# Substitutions in a nanobody designed against a response regulator

Target sequence: MAHILIIDDDPGVRGVLKAMLERAGYDVAAGGGGVEGLKLAHARRPDLVLLDIEMPGMNGFDVCSLIKTDTALASVPVVIMTGRPIAGVPARAQAVGAVDLLAKPFERDSLLRKVGAYLAGGVAGR

Starting nanobody: QVQLQESGGGLVQAGGSLRLSCAASGITIDSPVMAWYRQTPGKQRERIAIIFNGGDTIYVDSVKGRFTISRDDAKNTMYLQMNSLIPEDTAVYYCNLLLFSGYSRQQFWGRGTQVTVSS

The predicted pose of the binder on its target:
């Protein structure tokens, strides 16, 4: 059973994503901020991280960078999520090692297909 | 502007201890994250310990139970207490500070201090 970690400061987004992914058969943990999310990742290494970019203090780019510079977590695929896909965000997401960038709000079937693809490609893609 | 000043490296026998210090100055940002990295010859720089401004810590498995990261807020200084040292701990150790504010971030590195553990 694949283990997915959600890091998002919005409890509504966390709840919707967790419910959606659990109904699809995934084991899901959810953190409400960058510190909590990183602690959860170290406590149980995830197979995929869904990571909100727009968090106060330590944003999603910073969290992704911390994951990718940790030898225990560096191979974990990280997908950055944003409600505001403004200029420069795709380039920054790639620069910090994210495997993809997803816009909120999510369409359920599209999200589940992409999650399945990220898990099948488990290593950083080329 | 933030500046990092490292001290405490050197030569030590296996089983010994060292305490590394990293004094930070110019910190005016509300959520600093401080970390220790090390780099062994022929390998990439590895983050081995991190401490958040709330006091939470994370360690890599190879140092858990032997190394302790801590922070003295009054002195604005981070420490790495290194106990039960083994030759595999030989590396250049770097202090790192990451400051966050929304989408803005600044990263600062120390110059590194050599730790050599003899058998």
């Amino acid at each position: 059973m694949a283990h997915i970690l959600i890091i998002d400061d919005d409890p509504g987004v966390r709840g919707v994503l967790k419910a959606m992914l659990e109904r699809a058969g995934y084991d899901v943990a959810a953190g409400g901020g960058g510190v909590e999310g990183l602690k959860l990742a170290h406590a149980r290494r995830p197979d995929l991280v869904l990571l909100d970019i727009e968090m106060p203090g330590m944003n999603g780019f910073d969290v992704c960078s911390l994951i990718k510079t940790d030898t225990a977590l560096a191979s974990v695929p990280v997908v950055i999520m944003t409600g505001r896909p403004i200029a420069g965000v795709p380039a920054r997401a790639q620069a910090v090692g994210a495997v993809d960038l997803l816009a909120k709000p999510f369409e359920r079937d599209s999200l589940l297909r992409k999650v399945g693809a990220y898990l099948a490609g488990g290593v950083a893609g080329r | 502007q933030v500046q990092l000043q490292e001290s405490g490296g050197g030569l030590v026998q296996a089983g010994g201890s060292l305490r590394l210090s990293c004094a930070a100055s110019g910190i005016t940002i509300d959520s600093p994250v401080m970390a220790w990295y090390r780099q062994t010859p022929g390998k990439q720089r590895e983050r081995i310990a991190i401490i958040f401004n709330g006091g939470d810590t994370i360690y890599v498995d190879s140092v858990k139970g032997r190394f302790t990261i801590s922070r003295d807020d009054a002195k604005n200084t981070m420490y790495l207490q290194m106990n039960s040292l083994i030759p595999e701990d030989t590396a250049v150790y770097y202090c790192n500070l990451l400051l966050f504010s929304g989408y803005s971030r600044q990263q600062f590195w120390g110059r590194g201090t050599q730790v050599t553990v003899s058998s």

The target is a two-component system response regulator from Verrucomicrobiota, possibly a single domain of it. Its largely helical site combines hydrophobic Val35, Leu38, Met58 and Leu66 with polar or charged residues, including Asp62, Thr69 and Asp70. The nanobody engages it through CDR2, CDR3 and the framework.

Numbering is sequential along each chain, following no antibody scheme, and residues belong to the binder unless assigned to the target. All structures and outcomes are computed, not measured experimentally. Each variant is built on and compared with the working design, the best so far.

## p.Phe100Tyr and p.Arg105Phe

In CDR3, Phe100 rests against target Gly57, Met58 and Asp62, while Arg105 forms a salt bridge with that aspartate. The predicted binding call for the pair is a loss. No reliable complex emerges; removing the salt bridge may contribute, although the added hydroxyl could also be responsible.

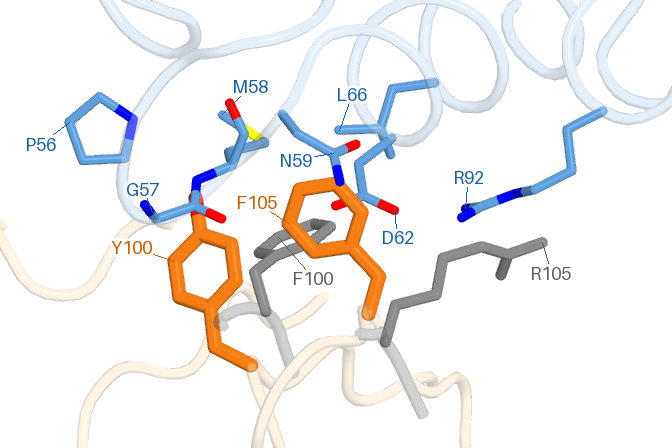
Substitutions p.Phe100Tyr and p.Arg105Phe overlaid on the earlier pose near target Met58 and Asp62, with old side chains gray, new ones orange and target residues blue. Throughout, dashed lines are the polar contacts of just the one model drawn; the discussion ignores those that don't recur across predictions.

## p.Tyr103His and p.Arg105Lys

Tyr103 in CDR3 contacts target Glu54, and Arg105 pairs with target Asp62. The modeled consequence is weakened binding. Lysine keeps the positive charge, so charge alone seems insufficient, but the variant's position is too uncertain to identify a cause.

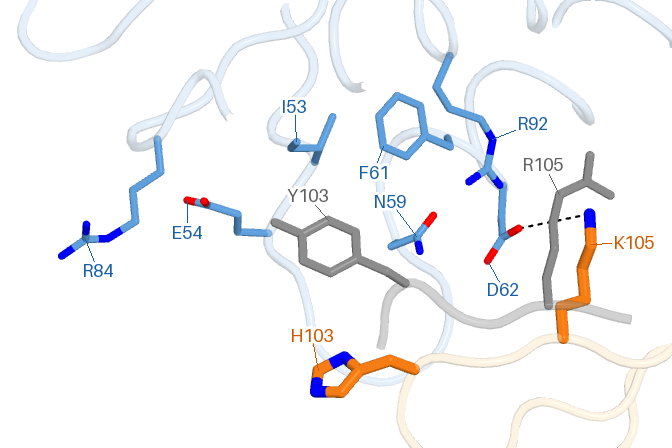
Substitutions p.Tyr103His and p.Arg105Lys with target Glu54, Asp62 and Arg92.

## p.Phe52Ile, p.Asp56Tyr and p.Tyr103Arg

In CDR2, Phe52 covers target Val35, Leu38 and Met58, and Asp56 pairs with target Lys39; Tyr103 meets target Glu54. Predicted affinity goes down. The new contacts are unresolved, but losing both an aromatic cover and a salt bridge is plausibly costly.

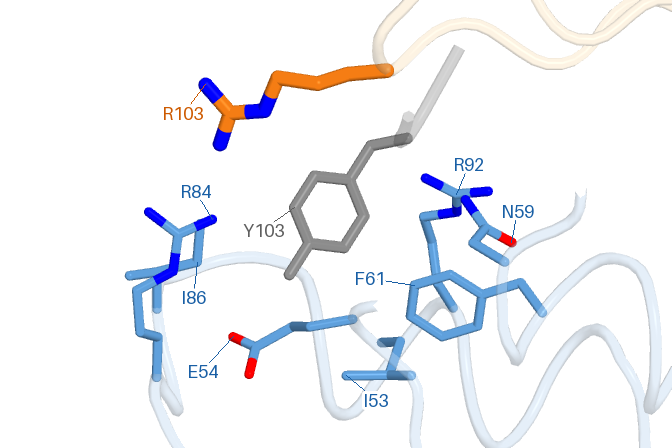
Substitution p.Tyr103Arg overlaid on the earlier pose near target Glu54 and Arg92.

## p.Phe100Leu, p.Ser104Gly and p.Arg105Tyr

Phe100 and Arg105 both contact target Asp62, with Arg105 also near the like-charged target Arg92; Ser104 has no steady partner. Modeling suggests that the binder gains substantial affinity, and this variant becomes the working design.

Leu100 now lies against target Asp62 and Leu66, Tyr105 meets target Ser65 and Thr69, and Gly104 grazes target Ser65 and Val96. Elsewhere, the Gly102 backbone hydrogen-bonds to target Asp62, Tyr103 reaches target Arg92, and framework Gln44 meets target Thr71. A smaller hydrophobic residue, a flexible glycine and relief of charge repulsion may together let the loop settle, outweighing the lost salt bridge. No substitution can be credited alone.

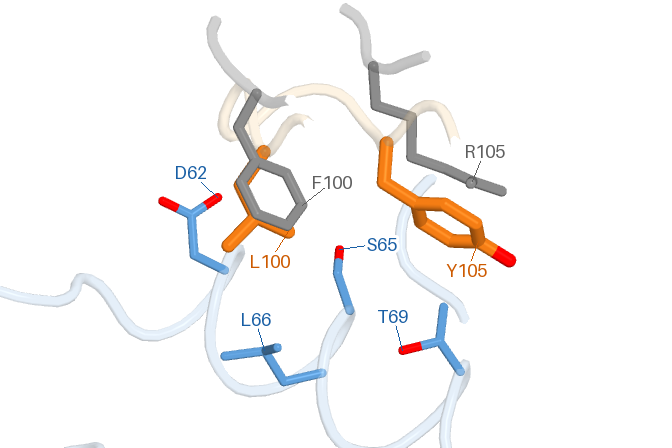
Substitutions p.Phe100Leu and p.Arg105Tyr near target Asp62, Ser65, Leu66 and Thr69, with the old binder overlaid on the new pose.

## p.Gly102Leu, p.Gly104His and p.Gln107Tyr

Within CDR3, the Gly102 backbone hydrogen-bonds to target Asp62 and Arg92, Gly104 skims the surface, and Gln107 contacts target Thr69. Computed affinity decreases sharply relative to the working design. No dependable arrangement is found, perhaps because bulky side chains disrupt a turn that glycine permits.

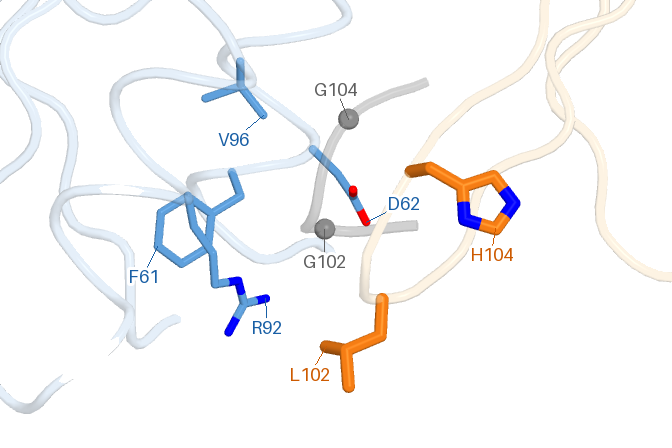
Substitutions p.Gly102Leu and p.Gly104His overlaid on the earlier pose near target Asp62, Arg92 and Val96.

## p.Phe52Tyr, p.Ser101Ala and p.Gln107Arg

Phe52 sits against target Val35, Met58 and Leu66, Ser101 brushes target Asp62, and Gln107 meets target Thr69. The predicted call is a large loss. The binder cannot be placed with confidence; burying a hydroxyl among hydrophobic residues is one possible penalty.

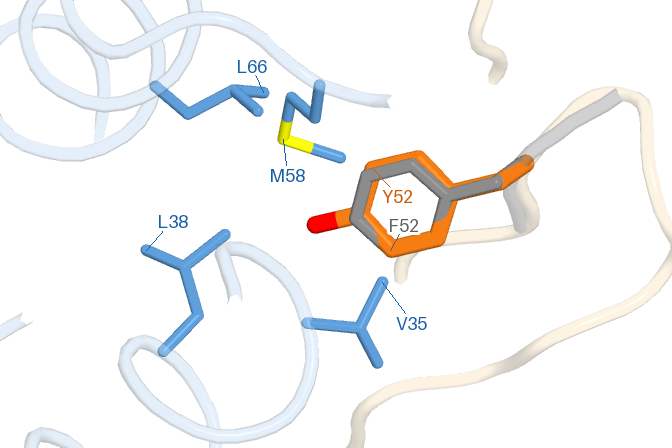
Substitution p.Phe52Tyr overlaid on the earlier pose near target Val35, Leu38, Met58 and Leu66.

## p.Asp30Ser and p.Pro32His

Neither Asp30 nor Pro32, both in CDR1, touches the target consistently. The modeled consequence is strengthened binding, and both substitutions enter the working design. Ser30 and His32 also lack steady partners, so contacts do not explain the gain. Altered charge or loop flexibility might act indirectly.

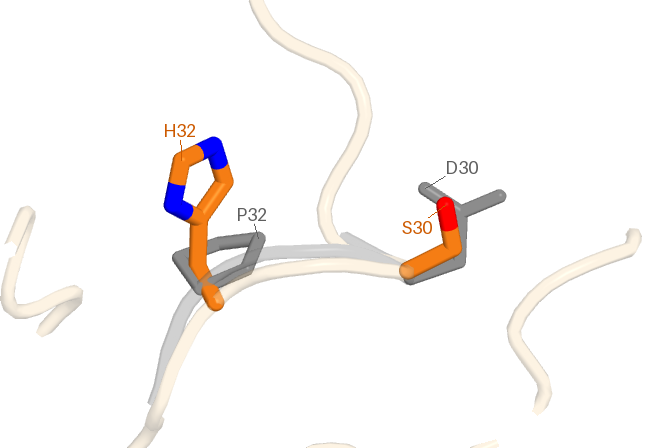
Substitutions p.Asp30Ser and p.Pro32His, with no target residue close enough to draw.

## p.Val33Ala, p.Phe52Arg and p.Ser101Asp

Val33 in CDR1 lightly touches target Leu66, Phe52 covers the hydrophobic patch, and Ser101 borders target Asp62. Predicted affinity falls steeply. Without a trustworthy structure the reason is conjectural, but arginine would bring charge onto a nonpolar surface, and Asp101 could repel target Asp62.

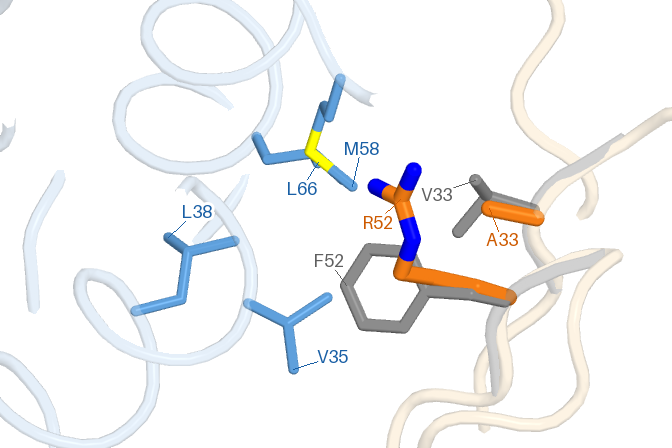
Substitutions p.Val33Ala and p.Phe52Arg overlaid on the earlier pose near target Met58 and Leu66.

## p.Ile58Leu and p.Gly102Ser

Ile58 in CDR2 nestles against target Leu38, Lys39 and His42, while Gly102 supplies its backbone hydrogen bonds. Modeling suggests that the binder loses considerable affinity. No binding mode is well supported despite the modest chemical changes, which may indicate strict shape requirements at either position.

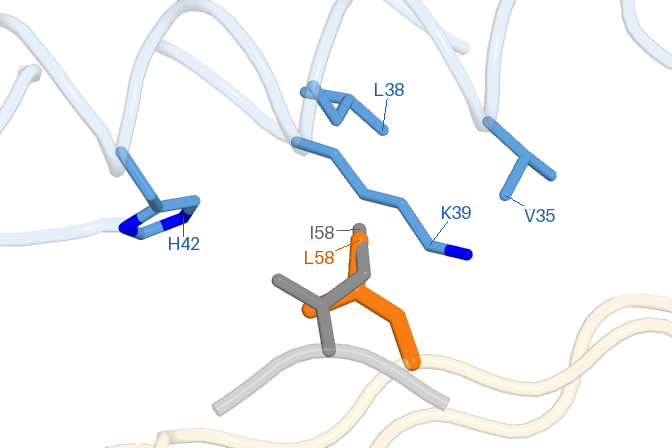
Substitution p.Ile58Leu with target Leu38, Lys39 and His42.

## p.Leu100Arg and p.Gln107Asn

Leu100 contacts target Asp62 and Leu66, and Gln107 lies along target Thr69. Expected affinity is greatly decreased relative to the working design. The geometry is uncertain. Although arginine could pair with the aspartate, it probably suits target Leu66 poorly, and the shorter asparagine may not reach target Thr69.

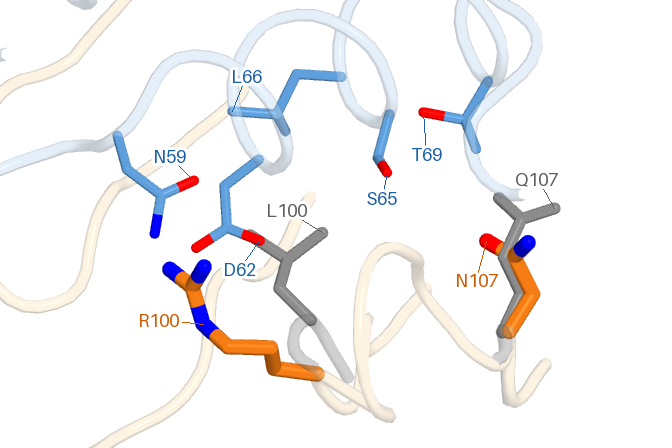
Substitutions p.Leu100Arg and p.Gln107Asn overlaid on the earlier pose near target Asp62, Leu66 and Thr69.

## p.Leu100Tyr and p.Gly102Tyr

Leu100 and Gly102 both engage target Asp62, through packing and a backbone hydrogen bond respectively. The computed call is a heavy loss. No convincing complex results, possibly because two aromatic rings crowd a closely fitted loop.

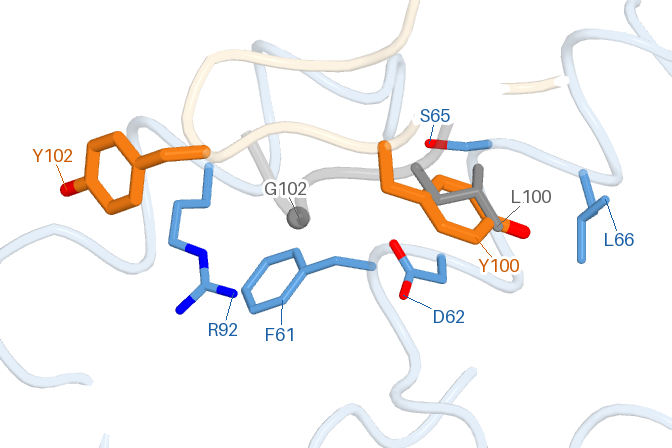
Substitutions p.Leu100Tyr and p.Gly102Tyr overlaid on the earlier pose near target Asp62, Leu66 and Arg92.

## p.Leu100Asn, p.Gly102Tyr and p.Tyr105Val

Leu100, Gly102 and Tyr105 together follow the target helix from Asp62 to Thr69. The predicted consequence is much weaker binding.

Asn100 hydrogen-bonds to target Asp62 and Ser65, Tyr102 meets target Ala91, and Val105 touches target Ser65 and Val96. Val33 and Ile50 also gain contacts, but framework Tyr37 loses its hold on target Thr69, as do Gln44 and Arg45 on target Thr71. The new interactions apparently come with a shift that costs more than they return.

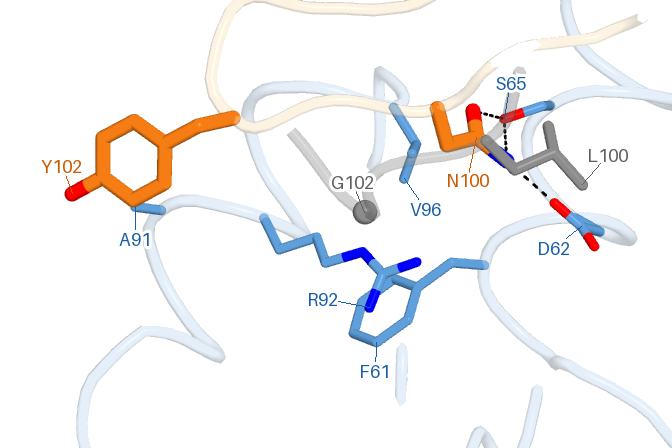
Substitutions p.Leu100Asn and p.Gly102Tyr near target Asp62, Ser65 and Ala91, with the old binder overlaid on the new pose.

## p.Ile58Pro, p.Gly104Pro and p.Tyr105Lys

Ile58 contacts target Leu38, Lys39 and His42, Gly104 grazes target Ser65, Ala95 and Val96, and Tyr105 covers target Ser65 and Thr69. Predicted affinity drops markedly. New contacts cannot be assigned, but the prolines may distort both loops, and lysine lacks tyrosine's flat packing face.

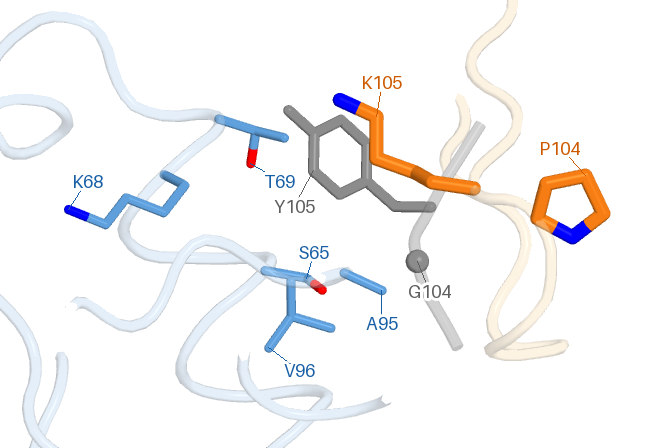
Substitutions p.Gly104Pro and p.Tyr105Lys overlaid on the earlier pose near target Ser65, Thr69 and Val96.

## p.Phe52Trp, p.Leu100Thr and p.Gly102Arg

Phe52 and Leu100 share target Leu66, while Gly102 bonds to target Asp62 and Arg92. Modeling suggests a large loss of affinity.

Trp52 retains target Leu38, Met58 and Leu66 but not Val35. Thr100 contacts target Phe61 and hydrogen-bonds to target Asp62, while Arg102 only brushes target Arg92 and Ala95. Despite some gains elsewhere, Tyr37, Gln44 and Arg45 again lose their contacts, suggesting that loop changes can unseat the framework.

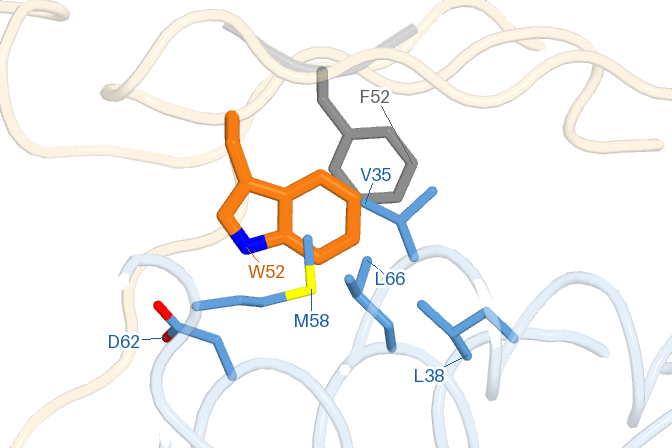
Substitution p.Phe52Trp with target Val35, Leu38, Met58 and Leu66.

## p.Ile58Leu and p.Leu100Trp

Ile58 adjoins target Leu38, Lys39 and His42, and Leu100 adjoins target Asp62 and Leu66. Computed affinity decreases strongly relative to the working design. No reliable placement is obtained; because both replacements are hydrophobic, size or branching is the likelier difficulty.

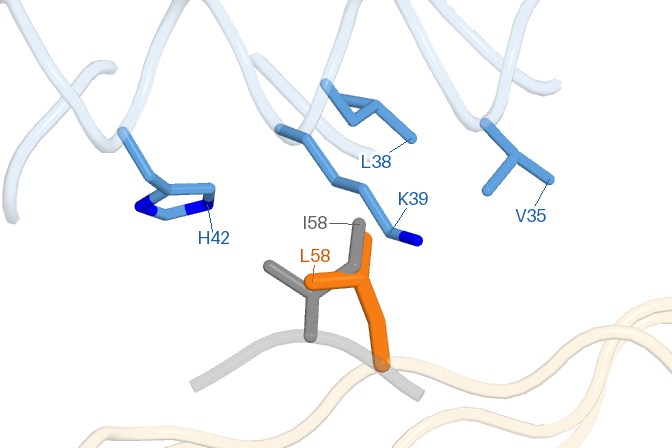
Substitution p.Ile58Leu with target Val35, Leu38, Lys39 and His42.

## The resulting design and the target's preferences

The best design carries p.Asp30Ser, p.Pro32His, p.Phe100Leu, p.Ser104Gly and p.Arg105Tyr. It is predicted to bind far better than the starting nanobody, with moderate confidence in its modeled interface.

Final sequence: QVQLQESGGGLVQAGGSLRLSCAASGITISSHVMAWYRQTPGKQRERIAIIFNGGDTIYVDSVKGRFTISRDDAKNTMYLQMNSLIPEDTAVYYCNLLLLSGYGYQQFWGRGTQVTVSS

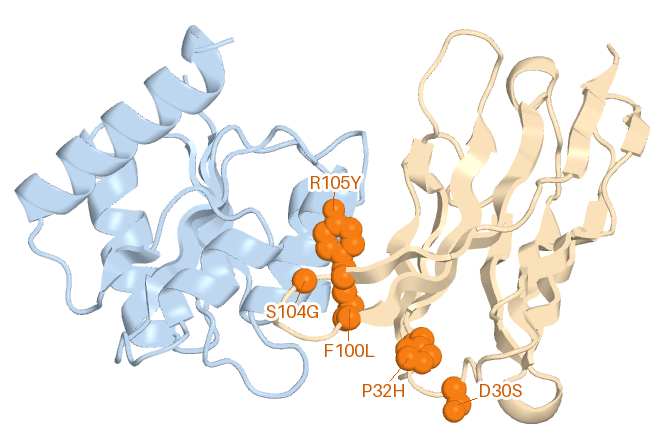
The final complex, with the target pale blue, the binder pale orange and side chains differing from the start as orange spheres.

Because substitutions always come in groups, preferences at single positions remain inferences. In CDR2, the predictions favor Phe52 over target Val35, Leu38, Met58 and Leu66, with β-branched Ile58 beside target Leu38, Lys39 and His42. In CDR3, they favor medium-sized, aliphatic Leu100 and glycines at 102 and 104, the former bonding through its backbone to target Asp62 and Arg92. Aromatic Tyr103 rests on target Arg92, while Tyr105 and neutral Gln107 meet target Thr69. Ser30 and His32 are favored jointly without steady contact.

The predictions also favor preserving the polar framework contacts: Tyr37 with target Thr69, Gln44 and Arg45 with target Thr71, and the Arg47 salt bridge to target Asp70. They disfavor combinations that replace Phe52 or Ile58, put aromatic, polar or charged residues at 100, add a side chain at 102, or gain loop hydrogen bonds at the framework's expense.